# Redesigning a nanobody against a HigB toxin

The target was a type II toxin-antitoxin system HigB family toxin from Cytophagales.

Target sequence: MKRIISKKTLIDFANKHASSKQVLELWYDDVKSAKWINFNDIIYDYPSADVLNNHRVCFNIGGNKFRLIATINFRFSTVRINFIGTHAEYDKIKNASTIEKY

Starting nanobody, numbered sequentially along the chain: QVQLVESGGGLAQAGGSLRLSCAASGRTFSTNIMAWFRQPPGKEREFVAAGRRSSGSTYYADSVKGRFTISRDNAKNTVYLQMNSLKPEDTAVYYCAASVSDRVRSPRTYQYWGQGTQVTVSS

Folding the sequences together gives this model.
Amino acid sequence: MKRIISKKTLIDFANKHASSKQVLELWYDDVKSAKWINFNDIIYDYPSADVLNNHRVCFNIGGNKFRLIATINFRFSTVRINFIGTHAEYDKIKNASTIEKY
Amino acid sequence: QVQLVESGGGLAQAGGSLRLSCAASGRTFSTNIMAWFRQPPGKEREFVAAGRRSSGSTYYADSVKGRFTISRDNAKNTVYLQMNSLKPEDTAVYYCAASVSDRVRSPRTYQYWGQGTQVTVSS
Repeated sequence: MKRIISKKTLIDFANKHASSKQVLELWYDDVKSAKWINFNDIIYDYPSADVLNNHRVCFNIGGNKFRLIATINFRFSTVRINFIGTHAEYDKIKNASTIEKY
Repeated sequence: QVQLVESGGGLAQAGGSLRLSCAASGRTFSTNIMAWFRQPPGKEREFVAAGRRSSGSTYYADSVKGRFTISRDNAKNTVYLQMNSLKPEDTAVYYCAASVSDRVRSPRTYQYWGQGTQVTVSS
């Protein structure tokens, strides 16, 4: 993907959750190099991920420790991070398709 | 660190079966995925099967789906690959691998590798 918006969101989360740092760096680098053209490509690479409404995907990060919600624009090859949190924080979300938590 | 040791490779006839084992030791709780890869003669390493630790979910390459089964014994920290209906095309060095990542099928995302076990399937 050409752009991930934003790496700062991941850095800030990793500063609060040190165990997430390595796996988020791996996720960022992997997504940056990925050539996804549809959601099936994403699920092929990340089979535990869930496709949501509003062009969003929820990734499992570090097994079941963290959840990352991103909006995917395939036309512009852009990934926008809407949410990163612990599994427990994710479970409290009212609507994962509309959340804008960093 | 995680150390991985494969066993159970050998010679089989087409249509036969083999069971591979991968014993894991060290900080095994830090890994999310354990997988089998194989390298056929003169080819690149390719994905075979994987198991996710958190959910128990399993994933297979299309070429082995329905013939191979990955399983795990958590008490022994051991992953198995039951290979049934073997074909000459299954001839390869089979590698056990483990990853802290959540990506399943790319070998470059796996941090820990065994030394490999040879599987040879004759016609």

All structures and binding outcomes here were predicted by computation, and none was measured.

## Trial 1: p.Arg52Lys

Given p.Arg52Lys, the binder was predicted to bind the target worse than the starting design, the first baseline. Arg52, in CDR2, had rested against target Ser48 and hydrogen-bonded to it. The lysine variant could not be placed reliably, but its single amine may have been a poor substitute for arginine's broad guanidinium group. Arg52 stayed.

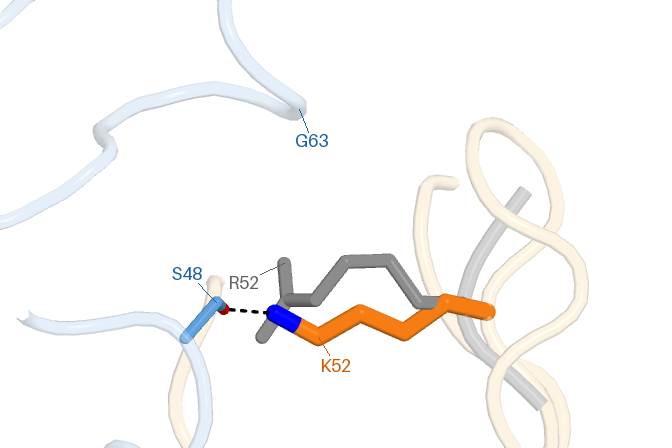
The p.Arg52Lys substitution near target Ser48 and Gly63, with the old side chain in gray, the new one in orange and target residues in blue. Here and below, any dashes link polar atoms that lie close in one sampled model; the text counts only contacts that most of the models share.

## Trial 2: p.Asp102Glu

By the model's reckoning, the p.Asp102Glu variant was a stronger binder than the baseline. In CDR3, Asp102 had touched target Tyr46 and Ile61 and hydrogen-bonded to the backbone of Gly62 and Gly63. Glutamate kept the Tyr46 contact and the Gly63 bond, trading the others for contact with target Asn60 and a hydrogen bond to Ser48. Binder Val100 also gained contact with target Val23. The extra methylene probably let the same charge reach better partners. The substitution was kept.

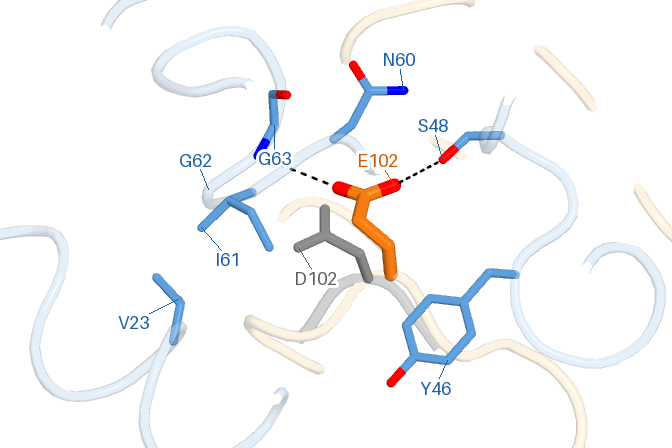
The p.Asp102Glu substitution among target Tyr46, Ser48, Asn60 and Gly63.

## Trial 3: p.Glu102Phe

When p.Glu102Phe was introduced into the baseline, predicted binding was greatly weakened. No dependable binding geometry emerged. A phenyl ring cannot make glutamate's hydrogen bonds to target Ser48 and Gly63, and it may also have been too bulky for the site. Glu102 stayed.

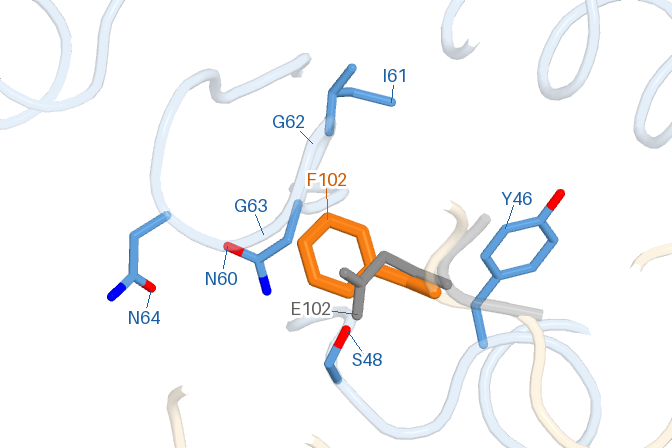
The p.Glu102Phe variant laid onto the earlier design's pose, near target Tyr46, Ser48 and Asn60.

## Trial 4: p.Asn32Ser

What p.Asn32Ser did to modelled binding, relative to the baseline, was improve it. In the baseline, Asn32 of CDR1 simply lay against target Gly63, whereas serine hydrogen-bonded to that residue's backbone. A short side chain with a hydroxyl seemed better suited to approaching this glycine-rich loop. Ser32 was carried forward.

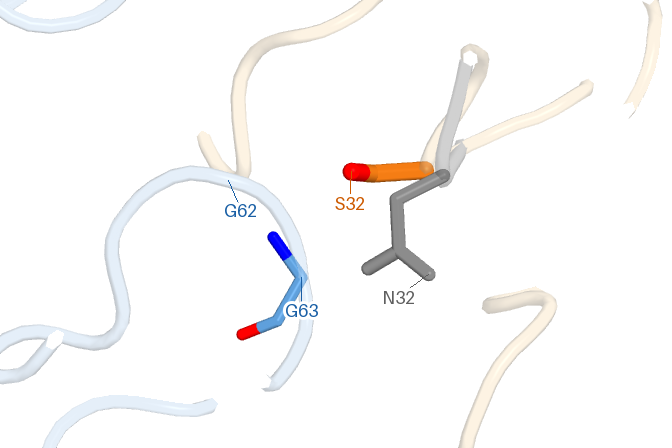
The p.Asn32Ser substitution beside target Gly62 and Gly63.

## Trial 5: p.Ser54Asp

With p.Ser54Asp on the binder, predicted affinity fell far below the baseline. Ser54, in CDR2, had only grazed target Asn64, while aspartate pressed against it and hydrogen-bonded to its backbone. These added contacts did not explain the loss. One possibility is that stripping water from the new negative charge cost more than the bond repaid. Ser54 stayed.

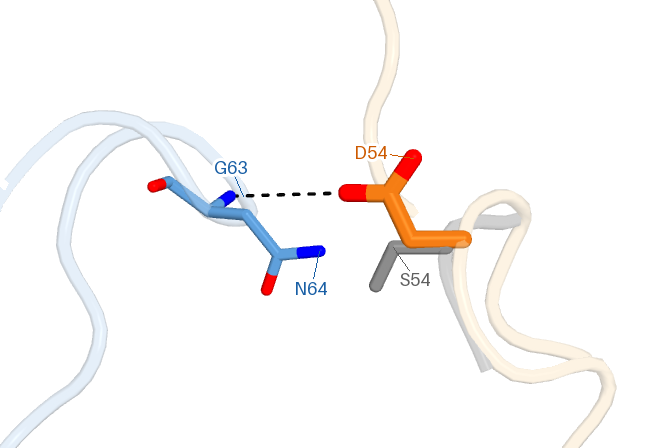
The p.Ser54Asp substitution beside target Gly63 and Asn64.

## Trial 6: p.Val100Ile

Given p.Val100Ile, the binder was expected to bind the target better than the baseline did. Valine at this CDR3 position had skimmed target Gln22, Val23, Leu26 and Gly62. Isoleucine settled against the first three, all helical residues. Its additional carbon probably closed a gap over this largely nonpolar patch. Ile100 joined the baseline.

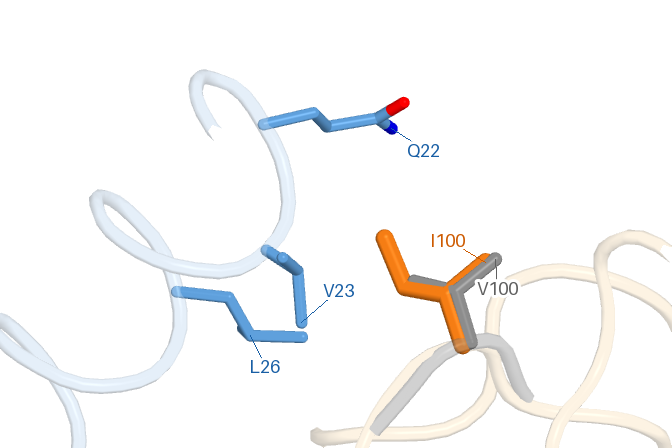
The p.Val100Ile substitution with target Gln22, Val23 and Leu26.

## Trial 7: p.Arg103Met

By the model's reckoning, the p.Arg103Met variant was a much weaker binder than the baseline. Arg103, in CDR3, had formed salt bridges with target Asp30 and Asp45 while lying against Asp45 and Tyr46. The variant's position on the target was uncertain. Methionine is long and flexible but neutral, so the lost charge pairing was the likely cause. The substitution was dropped.

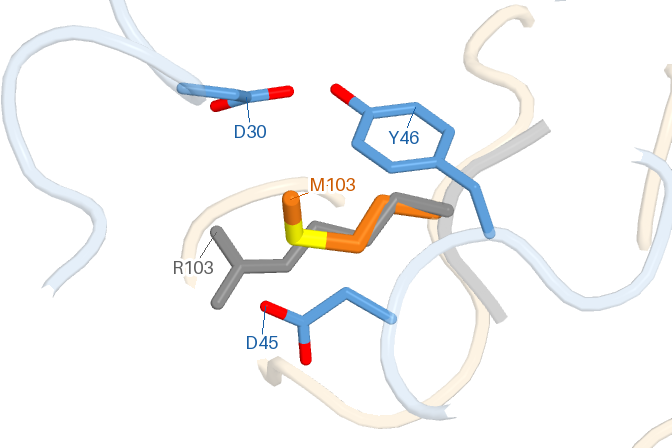
The p.Arg103Met substitution with target Asp30, Asp45 and Tyr46.

## Trial 8: p.Arg103Leu

When p.Arg103Leu was introduced into the baseline, computed binding was sharply weakened. This variant also lacked a reliable placement. Like methionine, leucine had no charge to offer target Asp30 and Asp45, which suggested that hydrophobic bulk could not replace the salt bridges. Arg103 stayed.

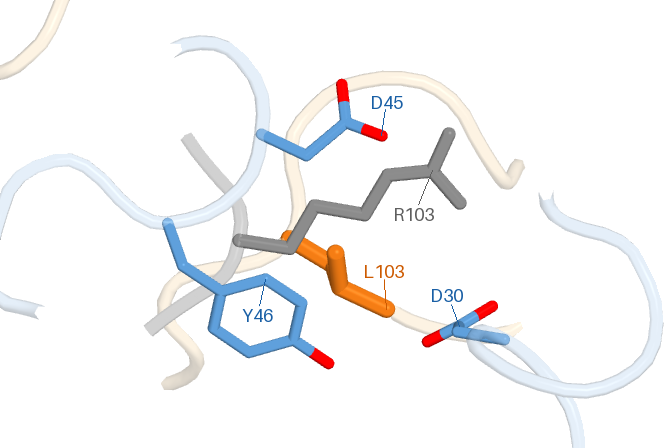
The p.Arg103Leu substitution with target Asp30, Asp45 and Tyr46.

## Trial 9: p.Ser54Gln

What p.Ser54Gln did to predicted binding, relative to the baseline, was essentially nothing. Glutamine lay against target Gly63 and Asn64, where serine had just brushed Asn64, but the extra contact brought no benefit. Since a larger neutral residue fitted, aspartate's problem had more likely been charge than size. Ser54 was retained.

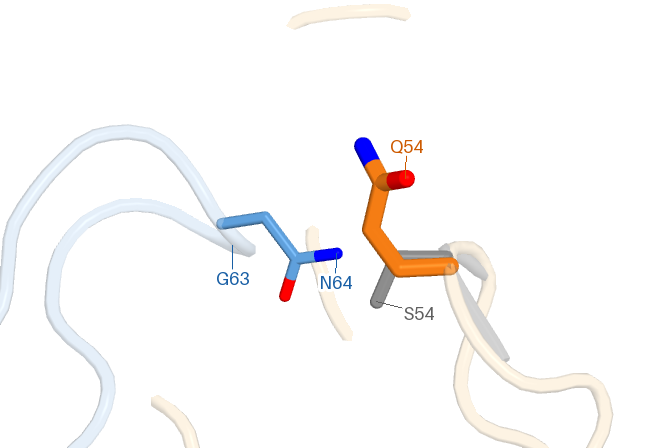
The p.Ser54Gln substitution beside target Gly63 and Asn64.

## Trial 10: p.Val104Ile

With p.Val104Ile on the binder, predicted affinity roughly matched the baseline. Either residue at this CDR3 position touched target Pro47 and made a backbone-to-backbone hydrogen bond with target Asp45. Such a bond needs no particular side chain, which may explain the tolerance. Binder Arg103 gained packing against target Asp30, to no evident effect. Val104 stayed.

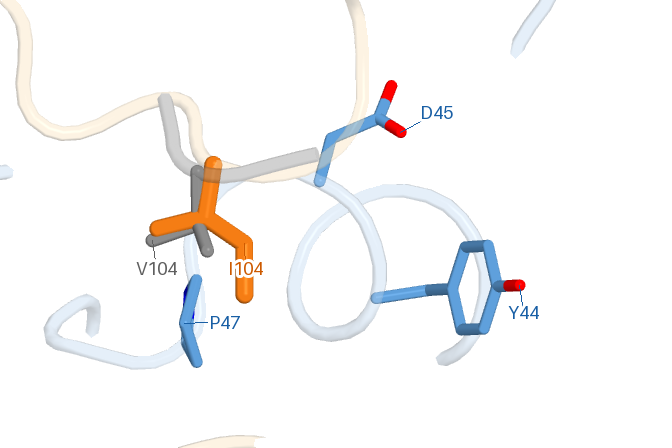
The p.Val104Ile substitution with target Tyr44, Asp45 and Pro47.

## Trial 11: p.Arg105Ile

Given p.Arg105Ile, the binder was predicted to bind far worse than the baseline. Arg105, in CDR3, had leaned on target Tyr44, and the variant yielded no trustworthy complex. That contact alone hardly explained so large a loss, though a shorter, branched, neutral side chain may be unable to meet the tyrosine as arginine did. Arg105 stayed.

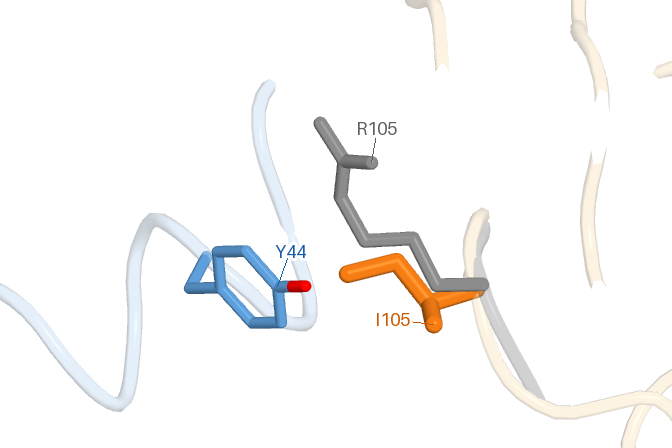
The p.Arg105Ile variant laid onto the earlier design's pose, beside target Tyr44.

## Trial 12: p.Glu102Pro

By the model's reckoning, the p.Glu102Pro variant was a far weaker binder than the baseline. Glu102 had hydrogen-bonded to target Ser48 and touched Asn60, while proline's contacts could not be established. Like phenylalanine, proline removed the carboxylate, and its ring may also have distorted the CDR3 backbone. Glu102 was retained.

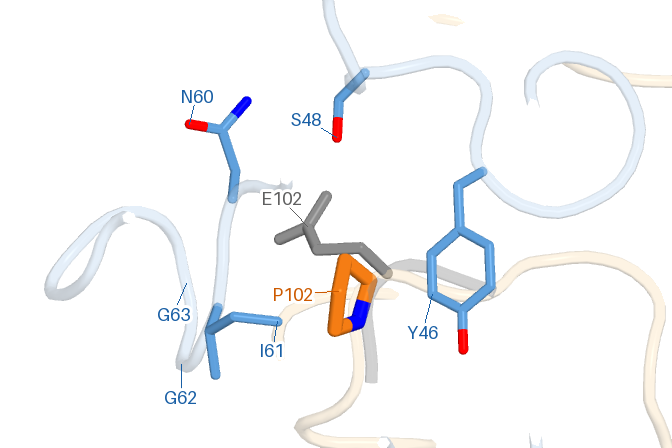
The p.Glu102Pro substitution among target Tyr46, Ser48 and Asn60.

## Trial 13: p.Thr109Glu

When p.Thr109Glu was introduced into the baseline, modelled binding was severely weakened. Thr109, in CDR3, had made only glancing contact with target Asp30. The variant could not be positioned with confidence, but glutamate plausibly repelled that aspartate or disturbed its salt bridge with binder Arg103. Thr109 stayed.

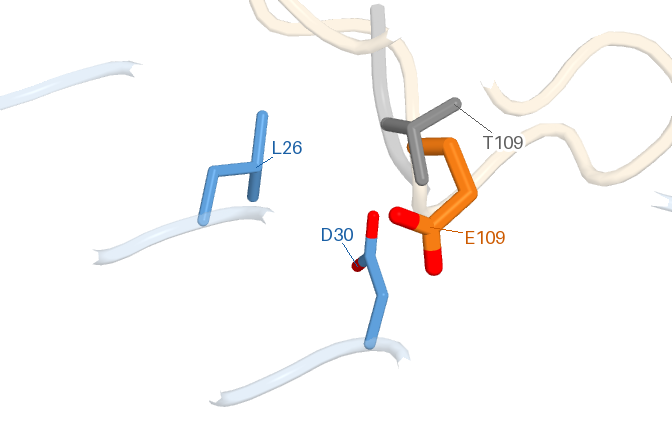
The p.Thr109Glu substitution near target Leu26 and Asp30.

## Trial 14: p.Ser101Met

What p.Ser101Met did to predicted binding was improve it over the baseline. Serine at this CDR3 position had scarcely reached target Asp30 and Tyr46. Methionine lay against target Leu26 and Asp30, and binder Arg103 gained packing against Asp30 too. The longer nonpolar side chain probably extended the helix coverage provided by binder Ile100. Met101 was carried forward.

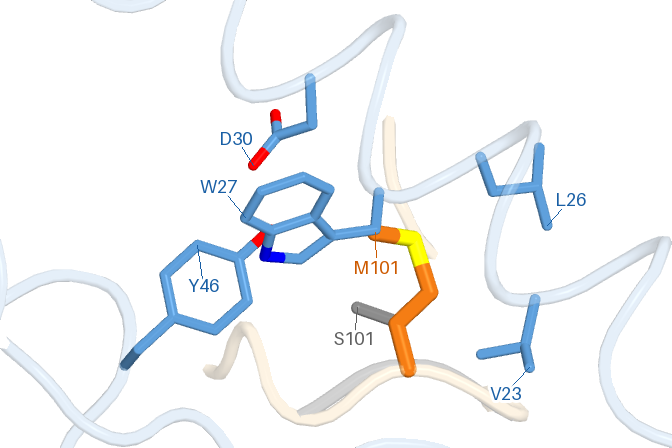
The p.Ser101Met substitution with target Leu26, Asp30 and Tyr46.

## Trial 15: p.Arg108Ser

With p.Arg108Ser on the binder, computed affinity was about level with the baseline. Arg108, in CDR3, had hydrogen-bonded to target Ser33, whereas serine made no lasting contact. Meanwhile, binder Glu102 picked up a hydrogen bond to the backbone of target Gly63. Either this compensated, or the Ser33 bond was worth little. Arg108 stayed.

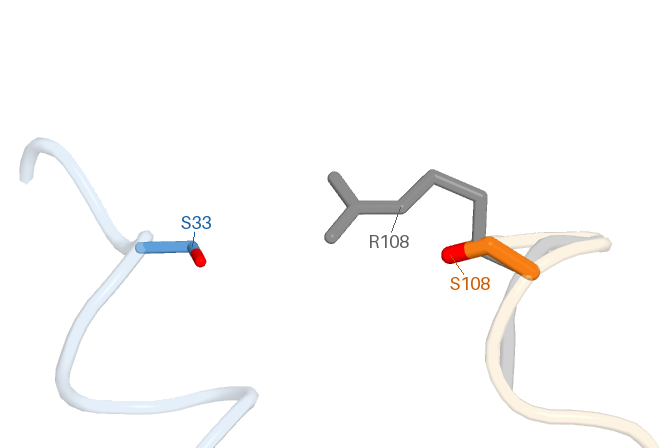
The p.Arg108Ser substitution near target Ser33.

## Trial 16: p.Arg108Val

Given p.Arg108Val, the binder was expected to bind about as well as the baseline. Valine also gave up the bond to target Ser33 and found no consistent partner. With no gain elsewhere this time, the simplest reading was that the bond contributed little. The baseline was unchanged.

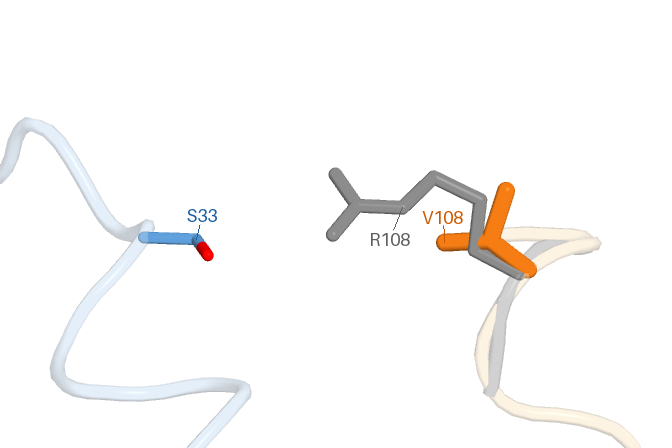
The p.Arg108Val substitution near target Ser33.

## The final design

The best design combined p.Asn32Ser, p.Val100Ile, p.Ser101Met and p.Asp102Glu. It was predicted to bind far better than the starting nanobody, with a confidently modelled interface.

Final sequence: QVQLVESGGGLAQAGGSLRLSCAASGRTFSTSIMAWFRQPPGKEREFVAAGRRSSGSTYYADSVKGRFTISRDNAKNTVYLQMNSLKPEDTAVYYCAASIMERVRSPRTYQYWGQGTQVTVSS

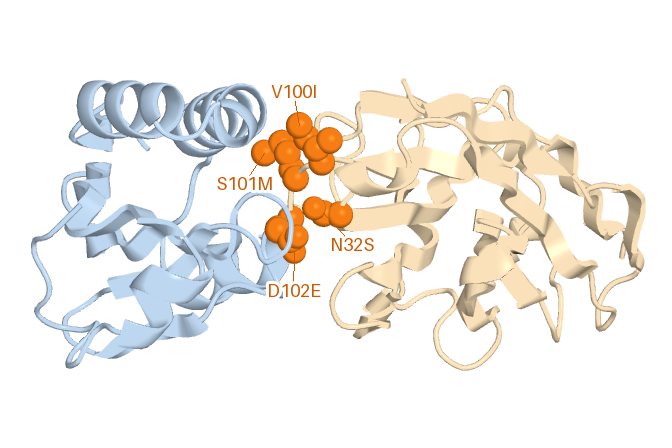
The final complex, with the target in pale blue, the binder in pale orange and side chains that differ from the start as orange spheres.

## What this target wants from a binder

The predictions favored an interface carried mainly by CDR3. Nonpolar Ile100 and Met101 covered the target's helical surface around Leu26, Glu102 reached target Ser48, and Arg103 paired with target Asp30 and Asp45. Arginine was also preferred at binder position 105, against target Tyr44. Outside CDR3, the model favored a small Ser32 and a long Arg52, both hydrogen-bonded to the backbone of target Gly63 in the final complex. Binder Tyr59 touched target Pro47 but was never varied.

There was latitude at binder positions 104, which accepted isoleucine, 108, which accepted serine or valine, and 54, which accepted neutral glutamine. The predictions argued against acidic residues at binder positions 54 and 109, phenylalanine or proline at 102, lysine at 52, and hydrophobic replacements for Arg103 or Arg105.